Designing a minibinder against a Halieaceae epimerase

The target is an epimerase from Halieaceae.

Target sequence: MKGAHLAIVGCGDLGQRVAARLADASWRISGLRRDPAALPPGIDGGAVDYGEPASLGVLAALAPDYLLLTLKPPGRDAEAYRAGFQEATAAVLQGLGSHRPRGILMVSSTRVYAEDAGNWVDEHSPLNRDDPAAKAIIRAECQLLEEAGVPVCVVRSAGLYGSDSPYLLRRVAAGEFSPATPLRYTNRIHRDDLAGLLVHLLHQGEAGEAWPPVMNAVDDAPVSRQAVEQWLARALAPAAASSGAADSRASSASESTGESAPEAVMAAKGKRIRNRVLHACGYPLRYPDFRSGYRVALAPGNRAG

Starting binder sequence: MEELKKDLIKMIEDFKKEVNPNNPISFEYFKFTNLFHEIEGKQGLQGDIDLYLSVSDALWEIFLEIIKEARK

A model of the two together, with the target as the first chain:
Amino acid sequence: MKGAHLAIVGCGDLGQRVAARLADASWRISGLRRDPAALPPGIDGGAVDYGEPASLGVLAALAPDYLLLTLKPPGRDAEAYRAGFQEATAAVLQGLGSHRPRGILMVSSTRVYAEDAGNWVDEHSPLNRDDPAAKAIIRAECQLLEEAGVPVCVVRSAGLYGSDSPYLLRRVAAGEFSPATPLRYTNRIHRDDLAGLLVHLLHQGEAGEAWPPVMNAVDDAPVSRQAVEQWLARALAPAAASSGAADSRASSASESTGESAPEAVMAAKGKRIRNRVLHACGYPLRYPDFRSGYRVALAPGNRAG
Amino acid sequence: MEELKKDLIKMIEDFKKEVNPNNPISFEYFKFTNLFHEIEGKQGLQGDIDLYLSVSDALWEIFLEIIKEARK
């Protein structure tokens, strides 16, 4: 019995992890990207270029049962986000022609939330309509939800971690730390969990279960970037030198009118993101906390540093 | 500090009453961390990173022990 046909637009590392998890279910996977020759066996590659919207016309011929949008902007400026999210999404919808998939998943970003004082947010919290990058993402979300004419789930992902060469671990191992203040709350999700969540949602859609229109894809541990960095530093330290005089010296620099612990939290930046919709859909996080997610990278013999 | 200890003890005891050994560990951890997030906010714990890490690392180990005991 054949599984469904999934087309992944912007098929990179995340898309490949999704495809690998669907292999046992006999799904057909089309991976659409600029250089499809780099895709592994098992993914039918197709070349697309968001700067050439006509290249997405292949979607009408493919007629996939599901779309997964894993769009990435070509740069970090406002125009790159407009092109990579807003314009790319419009090109995808036009490229479908008259075909209507059974469902569309969009990997969005928690960057869309306006909160930047360290407060909690959920899927109903105010969006940042003033930041050009966030605005471009928000417009892409709204276009799918309002214009696709099929079930859509917008998956607002936090920062992905769990690569073979973990960026934050390498920075900490090189002695590179964020400033001690202001505290910046951060959110993350292990890349295997984002892939697992997307597969979970695809199976639910194929089983006829309704999708929530929006969900946050974050783990259970929204913590300051400073706390993650210090935890990694402790994990990298040799046992005999784990206490480090630098750590003691930093905490002993109290002569200034430094902030008390409650005042430091009140001056914080960033946001803490709730994931109640993720848990309500029944996906069991494999790496609910950064301590578990970094375990392999920190195992003896694997430590960077 | 005494108020923090009181809150943490209550949190641990409340979780022990509600732990379900038949649930995936991730669902039980979600329940556990929700209790901790309330204390974290009330006490401003991340303003003192050394204290935050000491508490949260201990709670992680306590959580694992509670799960192990509940599944035995």

Every structure and binding effect described here is predicted by computation rather than measured.

Q: In helix 3 of the binder, L53 rests against the target's A227, Q230, W231 and R234. Is a gain, a loss or no change predicted from L53→V?

A: A loss, so the starting design remains the parent sequence. The binder adopts a different pose, with V53 beside the target's W120. Valine is shorter and branches closer to the backbone, so it probably cannot fill the space that leucine occupies.

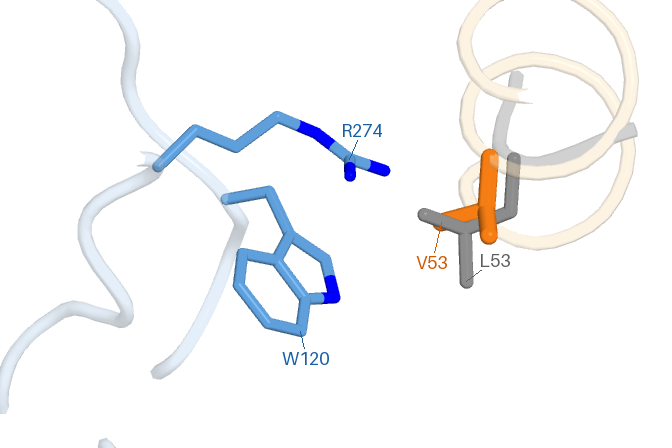
L53→V near the target's W120 and R274, with the parent overlaid on the mutant's pose, the old side chain gray, the new one orange and target residues blue. Here and below, any dashes link polar atoms that lie close in one sampled model; the text follows the consensus of the predictions, so the two can differ.

Q: The binder's G41, in helix 2, makes no lasting contact with the target. Does G41→D leave predicted binding unchanged?

A: No, predicted binding goes up, and the mutation enters the parent sequence. D41 forms a hydrogen bond with the target's W120 and a salt bridge with its R272, while the binder's H37 loses contact with the target's P222. The carboxylate appears to suit a spot offering both a hydrogen-bond donor and a positive charge.

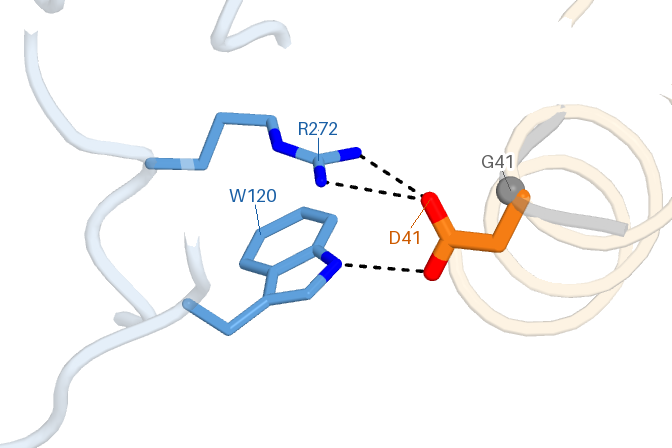
G41→D with the target's W120 and R272.

Q: In the binder's loop between helices 2 and 3, L45 has no regular partner on the target, while Q46 lies against the target's Y185 and V223 and hydrogen-bonds to the backbone of S224. Is L45→F + Q46→V expected to make a weaker binder?

A: Yes, a weaker one by prediction, and neither mutation is kept. F45 finds no regular partner either, and V46 only grazes the target's L183 and Y185, although the binder's I49 gains contact with L183. Losing glutamine's reach and hydrogen bond is the likely cause, but the two mutations are not tested separately.

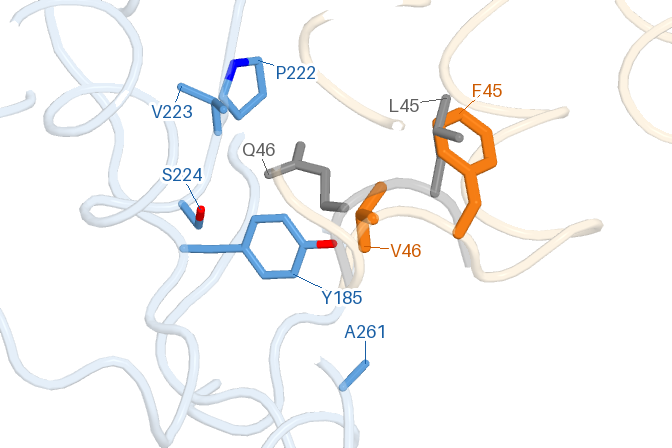
L45→F + Q46→V with the target's Y185, P222, V223 and S224.

Q: The binder's F30, in helix 2, sits against the target's D220, R276 and H279, while its loop residue G44 makes no lasting contact. Does F30→R + G44→F bring a computed gain, a loss or no change?

A: A loss, and the parent sequence stands. R30 keeps only H279, F44 meets the target's L183 and M266, and the binder's I49 parts from the target's Q226. Arginine may sit poorly near the positively charged R276, though either mutation could be responsible.

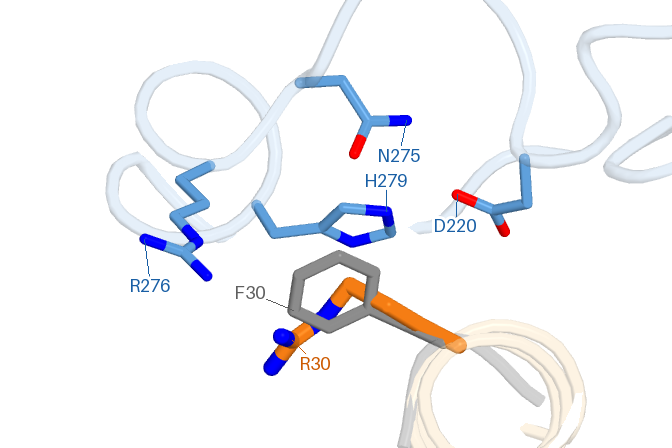
F30→R with the target's D220, N275, R276 and H279.

Q: In the current parent sequence, L53 lies against the target's Q230, W231 and R234. Does L53→R leave modelled binding unchanged?

A: No, modelled binding falls sharply, so leucine stays. The pose changes again, placing R53 against the target's W120. A positive charge is probably unwelcome beside R234. Since valine also shifts the pose, this site seems to need leucine's shape as well as its nonpolar character.

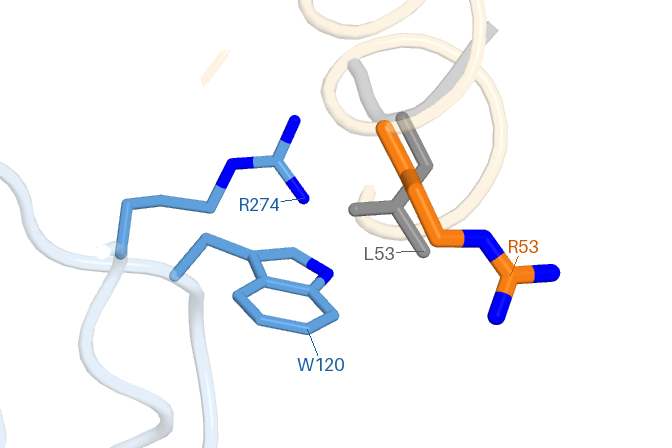
L53→R near the target's W120 and R274, with the parent overlaid on the mutant's pose.

Q: The binder's Q43, in helix 2, does not consistently touch the target, while D50, in helix 3, forms a salt bridge with the target's R234. Might Q43→Y + D50→E weaken predicted binding?

A: It is predicted to be stronger, in fact, and both mutations are carried forward. Y43 has no consistent contact, E50 merely brushes the target's R234 and S254, and the binder's H37 regains the target's P222. With the salt bridge at position 50 gone, the contacts do not readily explain the gain, and neither mutation can take sole credit.

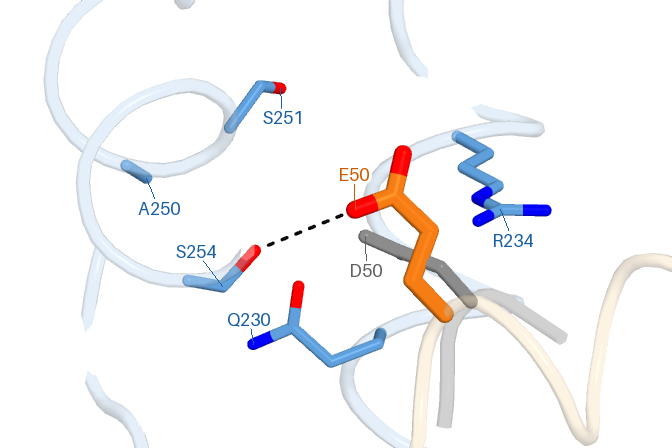
D50→E with the target's Q230, R234, S251 and S254.

Q: The binder's W60, in helix 3, covers the target's D289, R291 and S292. Gain, loss or no change in the prediction from W60→Y?

A: Essentially no change, and W60 stays. Y60 still meets D289 and R291 but no longer S292, which suggests that a smaller aromatic ring can do much the same job.

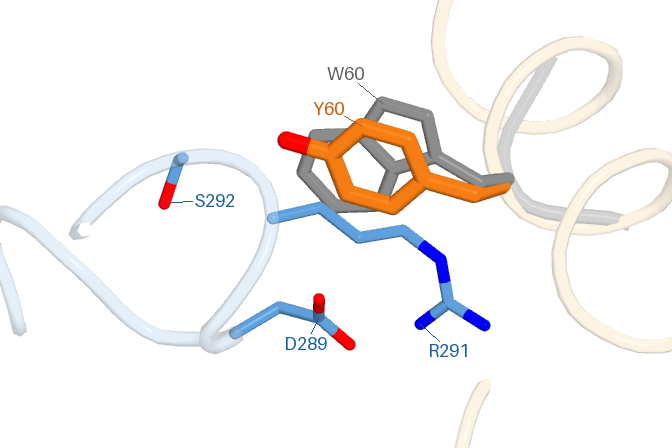
W60→Y with the target's D289, R291 and S292.

Q: The binder's S54, in helix 3, only skims the target's R234. Does S54→W leave computed binding unchanged?

A: Yes, about unchanged, and serine is retained. W54 makes no persistent contact with the target, so its large ring apparently adds nothing to the interface.

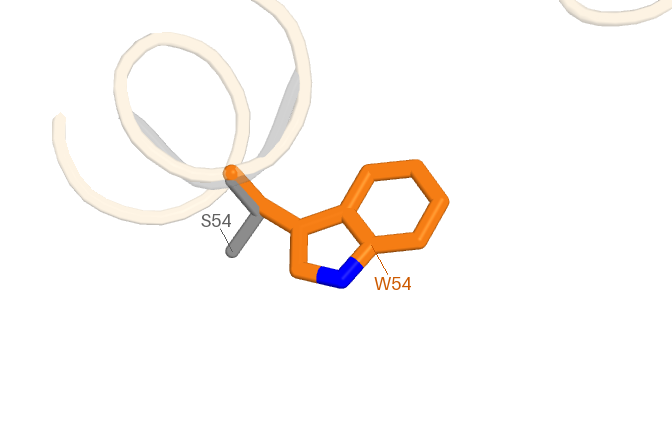
S54→W, with no target residue close enough to be drawn.

Q: The binder's S26, in helix 2, nestles against the target's P284 and L285 and hydrogen-bonds to the L285 backbone. Would S26→T be expected to make a weaker binder?

A: Yes, it is predicted to be weaker, so S26 remains. T26 keeps the same partners and the hydrogen bond, leaving the loss unexplained by contacts. Threonine's extra methyl group may fit awkwardly or suit the helix less well.

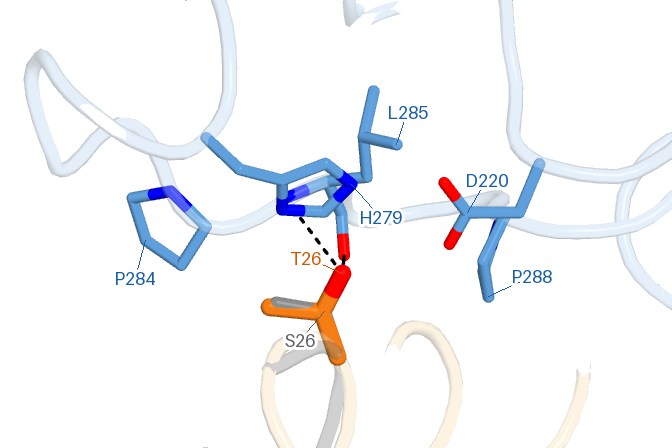
S26→T with the target's D220, H279, P284, L285 and P288.

Q: The binder's Y29, in helix 2, lies against the target's D220, P288 and D289 and hydrogen-bonds to D289, while its loop residue G47 grazes the target's L183. Is a gain, a loss or no change predicted from Y29→K + G47→R?

A: A large loss, and both mutations are dropped. K29 only brushes D220 and P288, and R47 only brushes the target's L183 and V265. The binder's S26 also loses its contact and hydrogen bond with the target's L285, and the binder's F27 leaves the target's Y283. Removing the tyrosine ring plausibly loosens this whole patch, although replacing a flexible loop glycine may contribute.

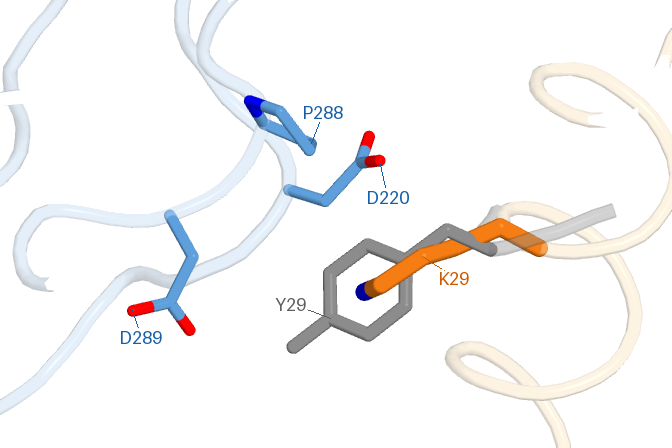
Y29→K with the target's D220, P288 and D289.

Q: The binder's T33, in helix 2, just reaches the target's D220. Does T33→Q leave predicted binding unchanged?

A: No, predicted binding goes up, and Q33 joins the parent sequence. It settles against D220 and hydrogen-bonds to that residue's backbone, while the binder's H37 again loses the target's P222. The longer side chain probably carries its amide across a gap that threonine cannot span.

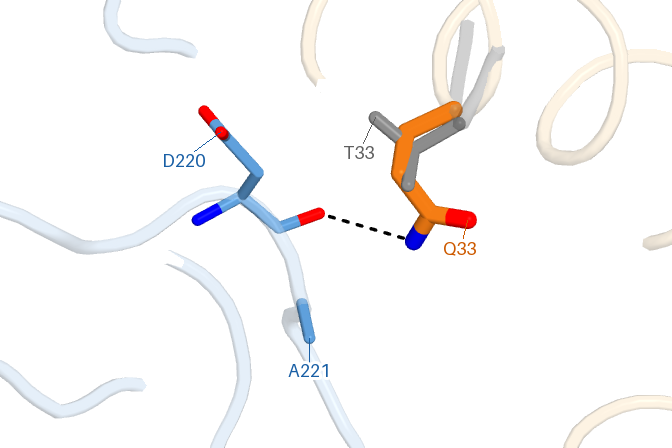
T33→Q with the target's D220 and A221.

Q: The binder's D41 has a hydrogen bond to the target's W120 and a salt bridge with its R272. Does D41→A make for a weaker binder in the model?

A: Yes, it is predicted to be far weaker, and D41 is kept. The mutant cannot be placed reliably on the target, so its contacts are unknown. Alanine can make neither interaction, and as aspartate also outranks glycine, the carboxylate is probably what matters here.

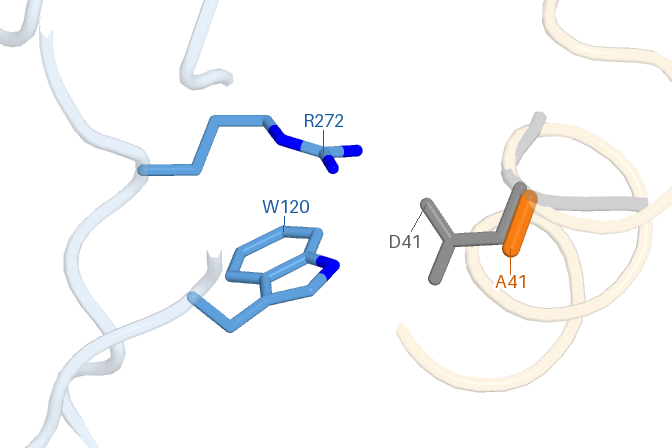
D41→A with the target's W120 and R272, the mutant overlaid on the parent's pose.

Q: The binder's S54 still makes only glancing contact with the target's R234. Does S54→Y give a modelled gain, a loss or no change?

A: No appreciable change, and the parent sequence stands. Y54 finds no lasting partner, although the binder's D57 gains a hydrogen bond to the target's W231. As with tryptophan, the ring seems to lie outside the interface.

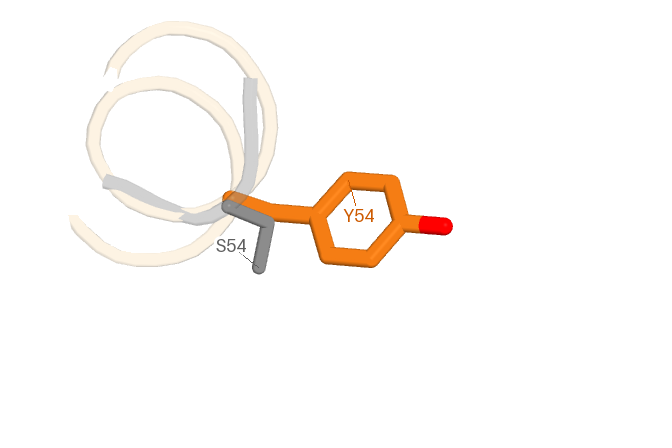
S54→Y, with no target residue near enough to be shown.

Q: The binder's F30 now rests against the target's R276 and H279. Does F30→L leave computed binding unchanged?

A: No, computed binding goes down, so F30 stays. L30 touches the target's D220 and H279 but loses R276, as arginine does at this position. A flat aromatic ring probably fits against R276 and H279 better than either replacement.

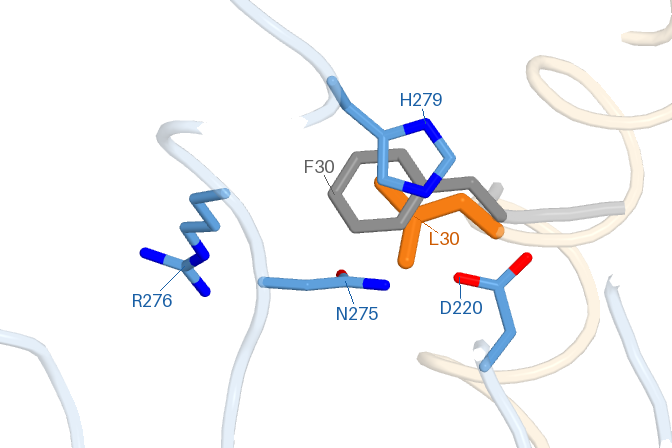
F30→L with the target's D220, N275, R276 and H279.

The best design overall carries T33→Q + G41→D + Q43→Y + D50→E. It ranks far above the start, and its interface is predicted with confidence.

Final binder sequence: MEELKKDLIKMIEDFKKEVNPNNPISFEYFKFQNLFHEIEDKYGLQGDIELYLSVSDALWEIFLEIIKEARK

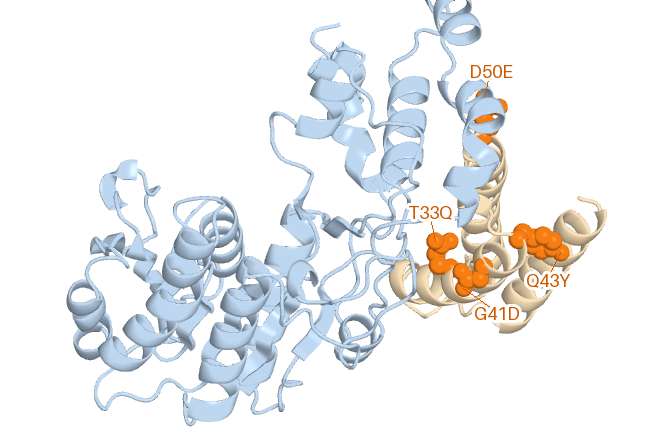
The final complex, with the target pale blue, the binder pale orange and the side chains that differ from the start as orange spheres.

Along the binder's helix 2, the predictions favor a small serine at 26 beside the target's L285 backbone, phenylalanine at 30 against R276 and H279, glutamine at 33 reaching the D220 backbone, and aspartate at 41 pairing with W120 and R272. They also appear to favor tyrosine at 29 against the target's P288 and D289, and glutamine at loop position 46 bonding to the target's backbone, though that evidence comes from paired mutations.

Along helix 3, they favor leucine at 53 against the target's Q230, W231 and R234, and accept tryptophan or tyrosine at 60. The binder's I49 and Y52 add packing around the target's A227, while its S56 and D57 offer polar partners to the target's R291, though none of these is varied here. The predictions argue against valine or arginine at 53, alanine at 41, leucine at 30 and threonine at 26, and show no benefit from a large ring at 54.